Mutations in a nanobody designed against a DnaD domain protein

The target is a DnaD domain protein from the Terrabacteria group.

Target sequence: MEWYEQPYFHHRDWILSHLEEFQLSEKEILLILVLDFFNEHSQLISLSQLSQKLGESESEVEKQLSSLLEKGYLEIRSSKTGPVFDLKGLFLHDRQEVEIKSDLFSIFDQNFNRPLSSTELQKLSDWQKKYDVKVILWALREALINEKVSFPYIETCILSAYADSVKLKEILEDQR

Starting nanobody, numbered sequentially rather than by an antibody scheme: EVQLVESGGGLVQAGGSLRLSCVASGIKISIFFGAWYRQPPGNERDWVATILGENTYLADSVKGRFTVSRDNAKNTLYLQMNSLEPEDTATYYCWDLKYGIWGQGTLVTVSS

Modelled complex:
Amino acid sequence: MEWYEQPYFHHRDWILSHLEEFQLSEKEILLILVLDFFNEHSQLISLSQLSQKLGESESEVEKQLSSLLEKGYLEIRSSKTGPVFDLKGLFLHDRQEVEIKSDLFSIFDQNFNRPLSSTELQKLSDWQKKYDVKVILWALREALINEKVSFPYIETCILSAYADSVKLKEILEDQR
Amino acid sequence: EVQLVESGGGLVQAGGSLRLSCVASGIKISIFFGAWYRQPPGNERDWVATILGENTYLADSVKGRFTVSRDNAKNTLYLQMNSLEPEDTATYYCWDLKYGIWGQGTLVTVSS
């Protein structure tokens, strides 16, 4: 599972935070956001839906799709339910594991829907010194899945992972 | 109700050619962004070709042998298949972006 496929990762926040790294027009940006939204909600993609959502003609939507394909930001993949308009080209290549580690505080901040307290920031800093970042992120994922996003629950998940060597090994290997 | 109907499949010897057609029935629609997929026996559907406006895109396994085209006046998407190989044996499906729908499929069998 790639880093951008993790449930703690907010695609549209990330896309908007990195717009300057892409060569995208305003129309292309809006199309990317709508495609990502449809992909997240398992919506079938059609020109009629995209045209209606974007307020643009089908011809204009087709031009923007062609542009994203040519730029490599969009890829069409197969699935049993039809073609998937995959945006992985936005996330691939120039991301390093080190950058994800340095963004740990940002990832937590984005997922709590409120500012972190000074106590919480200190605790996160302490965890980063004591635990592997992959385990910390795994624990955040568990909290999001179970709708229990809190530092006490996340810490319980971290400790449970270190108590189980098989689970620990799987966690450290899944995030390659 | 909008339906896509594939035709032109059949039995052909290796090295032969077939032309598949995909026609929208029930209403006049334009296929501006269409795709061909195939499902080999016992396998998942695989992407074959895409047409977007004037641009075409082909899977590596069919480049140089297959061509995708569209006739908007006839509301029809085509797949020209040349130099067919037994590995091309599959049910071929068209997909239309306008409504996000599949056709029923047409069987292509390539014998050695």
């Amino acid at each position: 599972m790639e880093w951008y496929e993790q449930p703690y990762f907010h695609h549209r926040d990330w896309i908007l935070s990195h717009l300057e790294e892409f060569q995208l027009s305003e129309k292309e940006i809006l199309l990317i956001l709508v495609l990502d939204f449809f992909n997240e909600h398992s919506q079938l993609i059609s020109l009629s839906q995209l045209s209606q959502k974007l307020g643009e003609s089908e011809s204009e939507v087709e031009k923007q799709l062609s542009s994203l394909l040519e730029k490599g930001y969009l890829e069409i993949r197969s699935s049993k339910t039809g073609p998937v308009f995959d945006l992985k080209g936005l996330f691939l290549h120039d991301r390093q594991e080190v950058e994800i580690k340095s963004d740990l505080f940002s990832i937590f901040d984005q997922n709590f829907n409120r500012p972190l307290s000074s106590t919480e920031l200190q605790k996160l800093s302490d965890w980063q010194k004591k635990y592997d970042v992959k385990v910390i992120l795994w624990a955040l994922r568990e909290a999001l899945i179970n709708e229990k996003v809190s530092f006490p629950y996340i810490e319980t998940c971290i400790l449970s992972a270190y108590a189980d060597s098989v689970k620990l090994k799987e966690i450290l290997e899944d995030q390659r | 109700e909008v339906q896509l109907v594939e035709s032109g499949g059949g039995l052909v010897q290796a090295g032969g050619s077939l032309r598949l057609s995909c026609v929208a029935s029930g209403i006049k629609i334009s296929i501006f962004f269409g795709a061909w997929y195939r499902q080999p026996p016992g396998n998942e559907r695989d992407w074959v070709a895409t047409i977007l406006g004037e641009n075409t895109y082909l899977a590596d396994s069919v480049k140089g042998r297959f061509t995708v085209s569209r006739d908007n006046a006839k509301n029809t998407l085509y797949l020209q298949m040349n130099s067919l190989e037994p590995e091309d044996t599959a049910t071929y499906y068209c997909w239309d972006l306008k409504y996000g729908i599949w056709g029923q499929g047409t069987l292509v069998t390539v014998s050695s």

All structures and binding outcomes here are computed predictions, with no experimental measurements behind them.

The first design carries F33S, in CDR1, and is a better predicted binder than the starting nanobody. With Phe33, the nanobody cannot be placed reliably on the target, whereas Ser33 forms a hydrogen bond to Glu62 on a target helix. A small hydroxyl probably suits this acidic neighbour better than a bulky, nonpolar ring. The design becomes the template, the best sequence so far, on which further mutations are made.

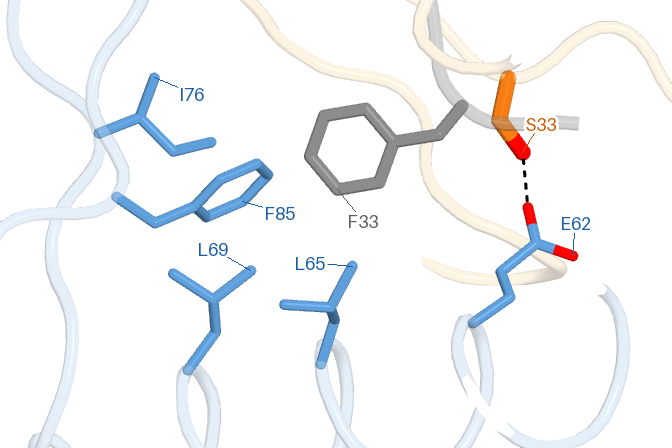
F33S near target Glu62, Leu65 and Phe85, with the old side chain in gray, the new one in orange and target residues in blue. Only one of the repeated predictions is pictured each time, with dashes for its possible hydrogen bonds; the text counts only contacts that most of the models share.

T50Y, in CDR2, gives a poorer predicted binder. The template's Thr50 rests against Ile76 on a target strand, but with tyrosine the binding mode becomes uncertain. There may be too little room for an aromatic ring here, and Thr50 is retained.

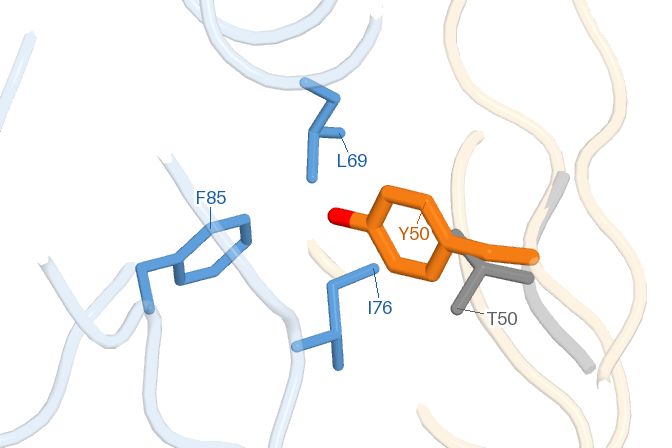
T50Y with target Leu69, Ile76 and Phe85.

The CDR3 double mutant K98N/Y99F is a much poorer predicted binder. In the template, Lys98 pairs its backbone with target Leu47 and Ser48 and forms a salt bridge with target Glu58, while the binder's Tyr99 only grazes target Ser46 and Ser48. The mutant has no dependable placement and is discarded. Losing the lysine is the likelier cause, although this design cannot separate the two mutations.

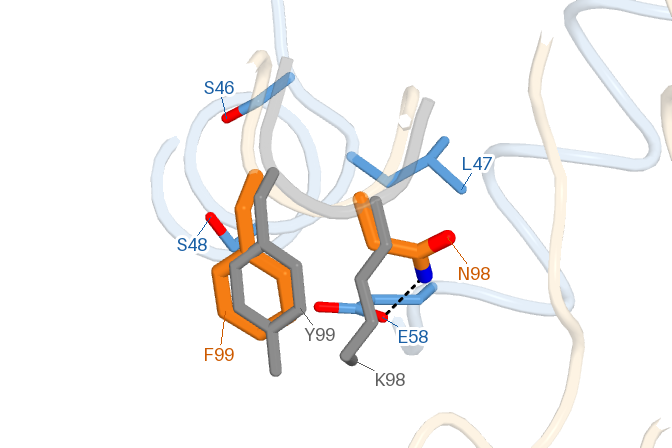
K98N/Y99F with target Ser46, Leu47, Ser48 and Glu58.

K98L also yields a much poorer predicted binder than the template. Leucine offers a hydrocarbon chain, as lysine does, but no positive charge to pair with target Glu58, and the complex is no longer well defined. Packing alone seems insufficient at this position.

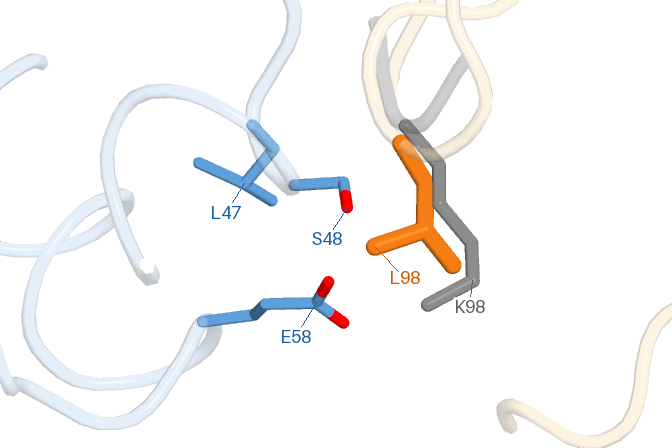
K98L with target Leu47, Ser48 and Glu58.

With K98Y, the design is again a much poorer predicted binder, and its position on the target is unresolved. Polar, aliphatic and aromatic replacements all remove the charge, which suggests that the salt bridge to target Glu58 helps hold CDR3 in place for backbone pairing. The template keeps Lys98.

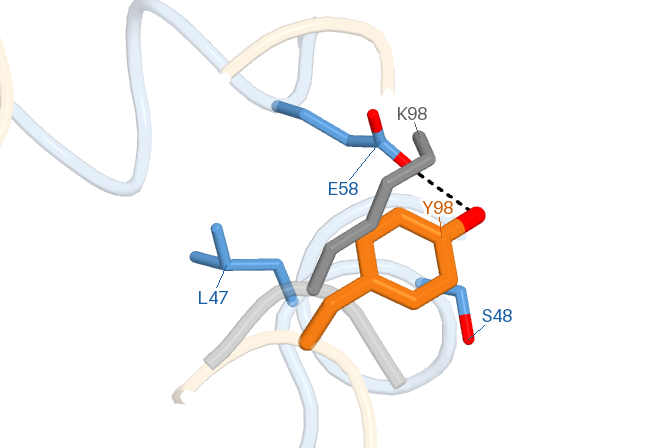
K98Y with target Leu47, Ser48 and Glu58.

Y57A, in CDR2, makes the nanobody a poorer predicted binder. Its Tyr57 lies against Leu69 on the target helix, which alanine can scarcely reach. The lost hydrophobic contact is a plausible cause, and the mutation is dropped.

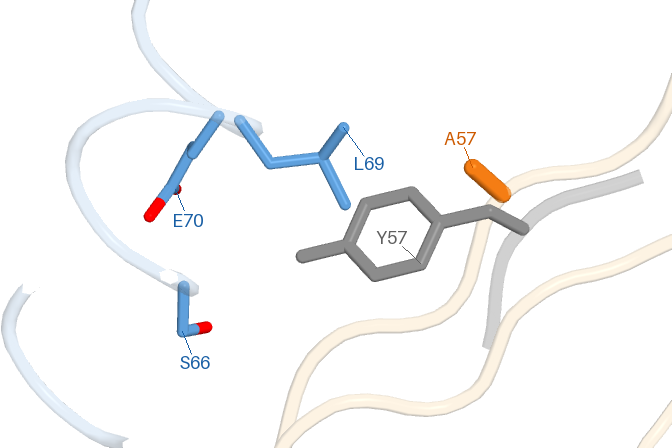
Y57A with target Ser66, Leu69 and Glu70.

The design with W95G, in CDR3, is a much poorer predicted binder. The template's Trp95 sits against target Pro83, a commonly favorable pairing of an aromatic ring with proline. Glycine removes that surface and may loosen the loop, and no reliable binding mode remains. Trp95 stays in the template.

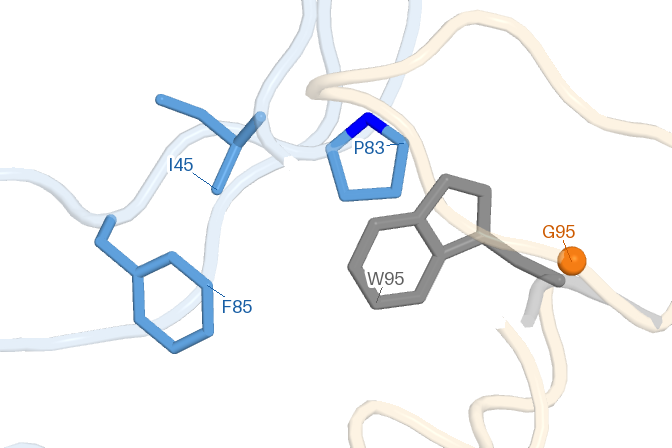
W95G laid onto the template's pose, with target Ile45, Pro83 and Phe85.

Y57S produces a poorer predicted binder. Serine makes no persistent contact with the target, so the packing against target Leu69 disappears, as does that between binder Trp47 and target Ile76. New contacts from binder Trp95 to target Phe85 and from binder Leu97 to target Leu65 do not compensate. Like alanine, serine appears too short, and the template keeps Tyr57.

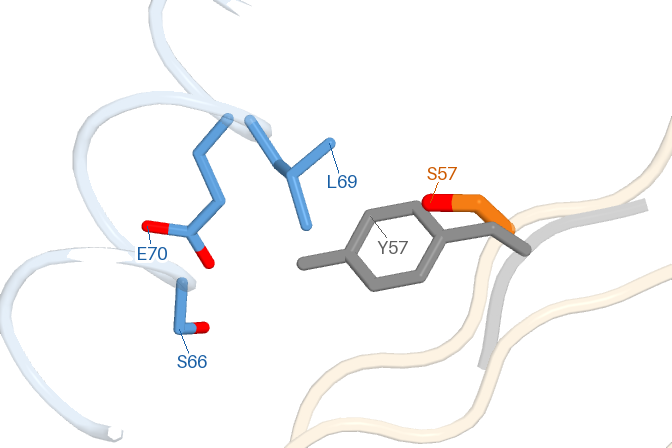
Y57S with target Ser66, Leu69 and Glu70.

F32R, in CDR1, gives a much better predicted binder. The binder's Phe32 has no stable partner, whereas Arg32 forms a salt bridge with target Glu62, the residue already engaged by binder Ser33. Elsewhere, binder Tyr57 gains a hydrogen bond to target Ser66, and binder Trp102 loses contact with target Gly82. The new charge pair probably accounts for most of the gain. This design, F32R/F33S, becomes the template.

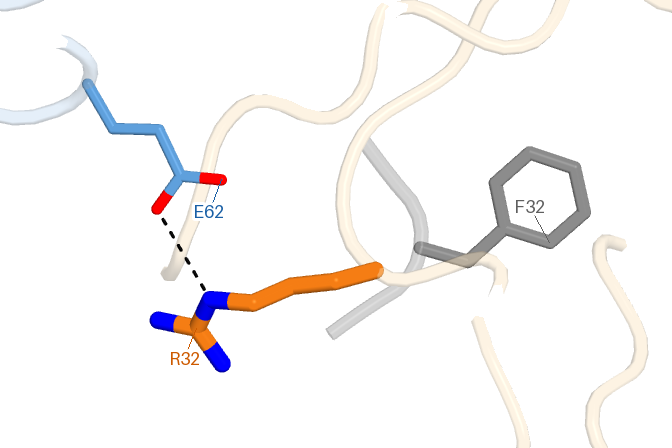
F32R with target Glu62.

Introducing N55F in CDR2 results in a much poorer predicted binder. The template's Asn55 hydrogen-bonds to target Ser66, while phenylalanine merely leans against it, and a restored contact between binder Trp102 and target Gly82 does not offset the change. A large nonpolar ring seems ill suited to this polar spot on the helix, so asparagine remains.

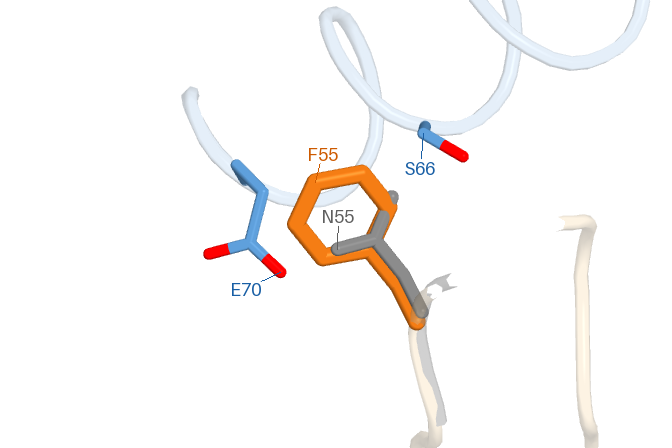
N55F with target Ser66 and Glu70.

The R32G design is a poorer predicted binder. Glycine gives up the salt bridge to target Glu62 and makes no lasting contact in its place. Since both phenylalanine and glycine fall short of arginine, its benefit probably comes at least partly from charge and reach, beyond simple removal of the ring. The template retains Arg32.

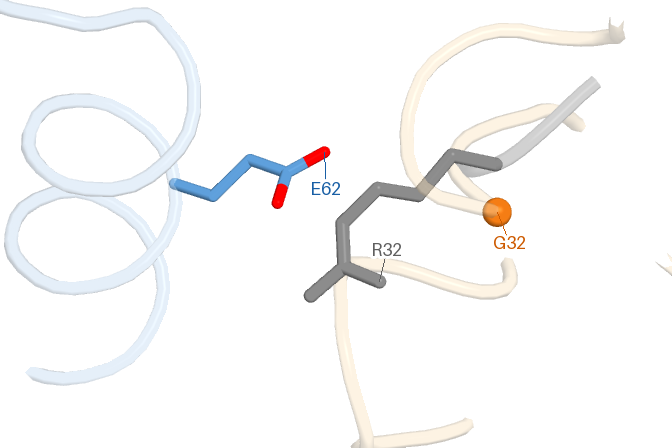
R32G with target Glu62.

L97F, in CDR3, leaves predicted binding about unchanged. Like leucine, phenylalanine touches target Leu47 and shares a backbone hydrogen bond with it, and the ring also brings contacts with target Ile45, Ser46, Leu65 and Phe85. The contacts do not explain why this broader packing earns nothing, and the mutation is not carried forward.

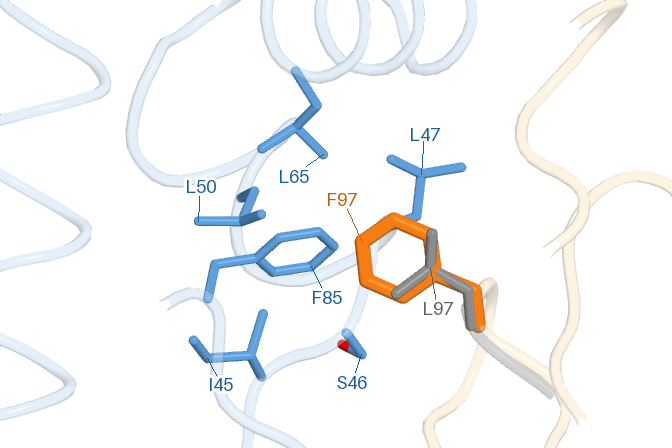
L97F with target Ile45, Ser46, Leu47, Leu65 and Phe85.

With Y57H, the nanobody is a much poorer predicted binder. In this template, Tyr57 hydrogen-bonds to target Ser66 and Glu70 and lies against target Leu69 and Ile76. Histidine keeps the Ser66 and Leu69 contacts but loses those to Glu70 and Ile76. Other packing also shifts, with binder Leu52 leaving target Glu62 and binder Ser33 settling against it. Taken with alanine and serine, this suggests that the site favors the full length of tyrosine, which is kept.

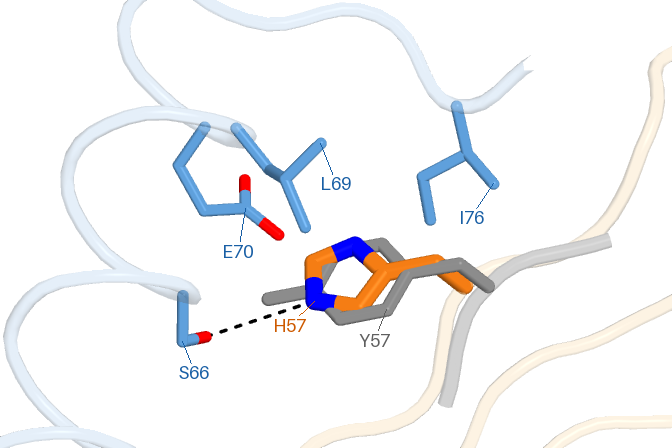
Y57H with target Ser66, Leu69, Glu70 and Ile76.

The CDR3 pair L97Y/Y99R makes a better predicted binder. The binder's Tyr97 preserves the backbone bond and packing with target Leu47 and adds contact with target Phe85, while Arg99, like the tyrosine it replaces, only brushes target Ser46. Binder framework residue Tyr37 gains a hydrogen bond to the backbone of target Arg77, and binder Leu52 shifts from target Glu62, Leu65 and Ser66 to Phe85. Closer packing around target Phe85 may explain the gain, but neither mutation can be credited alone. Both enter the template.

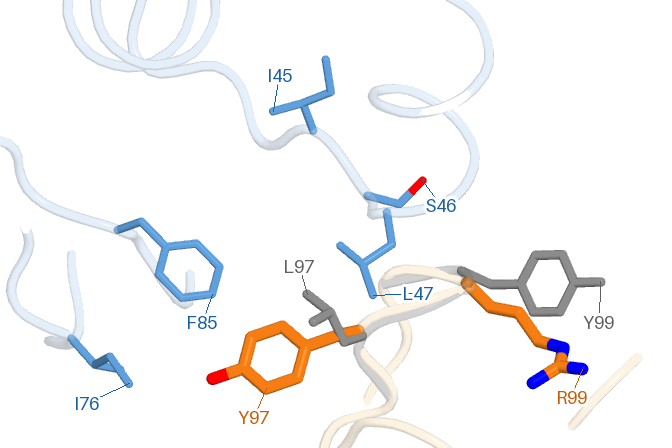
L97Y/Y99R with target Ser46, Leu47 and Phe85.

S33R turns the template into a much poorer predicted binder. The serine that hydrogen-bonds to target Glu62 is gone, and the complex can no longer be modelled with confidence. Although arginine complements the nearby acids in charge, it is probably too large for this position, as phenylalanine appears to be. The mutation is discarded.

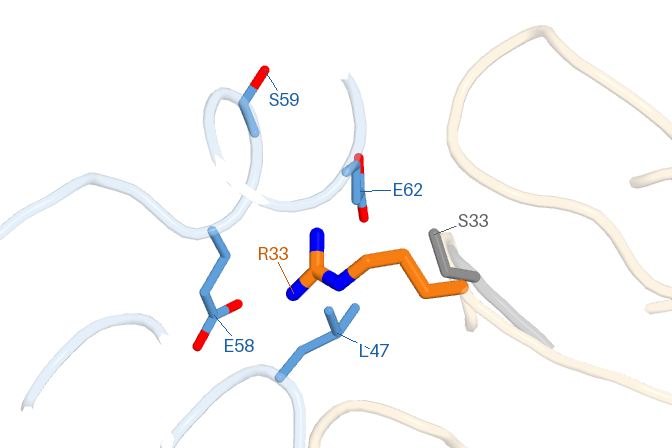
S33R laid onto the template's pose, with target Leu47, Glu58, Ser59 and Glu62.

The design carrying W95V is a much poorer predicted binder. Valine still touches target Pro83, and binder Leu52 gains contact with target Leu65, so the contacts alone do not account for the drop. The glycine and valine results together suggest a need for tryptophan's broad ring, either to cover the proline or to support CDR3. The template is unchanged.

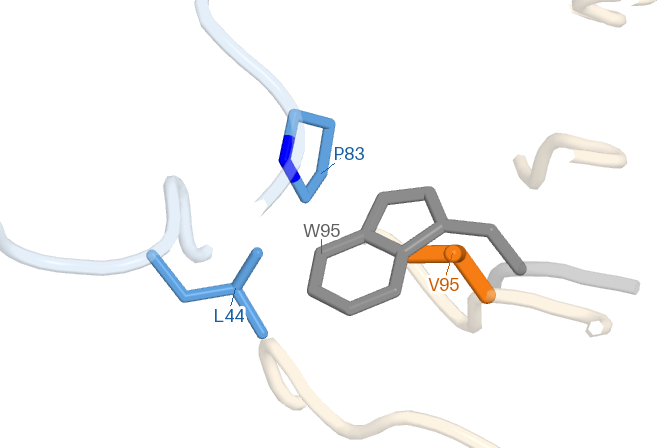
W95V with target Leu44 and Pro83.

S33N gives a comparable predicted binder. Asparagine maintains the hydrogen bond to target Glu62 and adds packing against it and target Leu47, while binder Asn55 and Tyr57 lose their hydrogen bonds to target Ser66. These gains and losses may cancel. The position seems to accept either compact polar residue, and serine is retained.

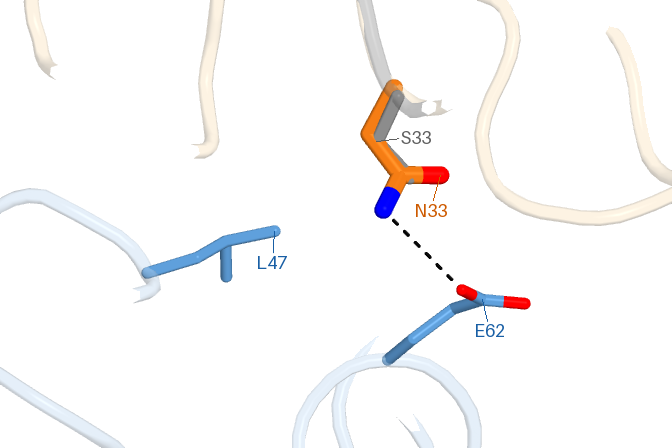
S33N with target Leu47 and Glu62.

The best design overall carries F32R/F33S/L97Y/Y99R. It is a much better predicted binder than the starting nanobody, and its interface is modelled with confidence.

Final sequence: EVQLVESGGGLVQAGGSLRLSCVASGIKISIRSGAWYRQPPGNERDWVATILGENTYLADSVKGRFTVSRDNAKNTLYLQMNSLEPEDTATYYCWDYKRGIWGQGTLVTVSS

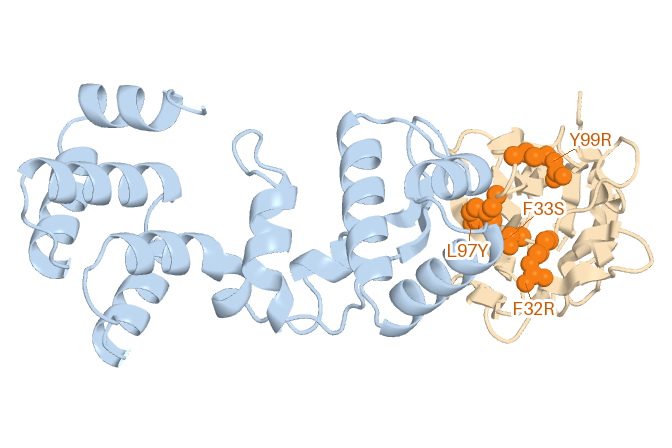
The whole final complex, with the target in pale blue, the binder in pale orange and the side chains that differ from the start as orange spheres.

Against this target, the predictions favor a binder that meets the helical glutamates with well-placed positive charges: Lys98 for target Glu58 and Arg32 for target Glu62, supported by a compact hydrogen-bonding serine or asparagine at binder position 33. Farther along the helix, they favor polar Asn55 opposite target Ser66, and Tyr57, whose ring covers target Leu69 while it hydrogen-bonds to target Ser66 and Glu70.

On the target's strands, the modelled interface relies mainly on nonpolar packing. Binder Trp95, Tyr37 and Trp102 surround target Pro83, binder Trp47 and Thr50 meet target Ile76, and binder Leu52 and Tyr97 meet target Phe85. The backbone at binder positions 97 and 98 pairs with target Leu47 and Ser48. Position 97 tolerates leucine or an aromatic residue, with tyrosine favored in combination with binder Arg99. The predictions argue against bulky side chains at binder positions 33, 50 and 55, uncharged ones at 32 and 98, and smaller replacements for Tyr57 or Trp95.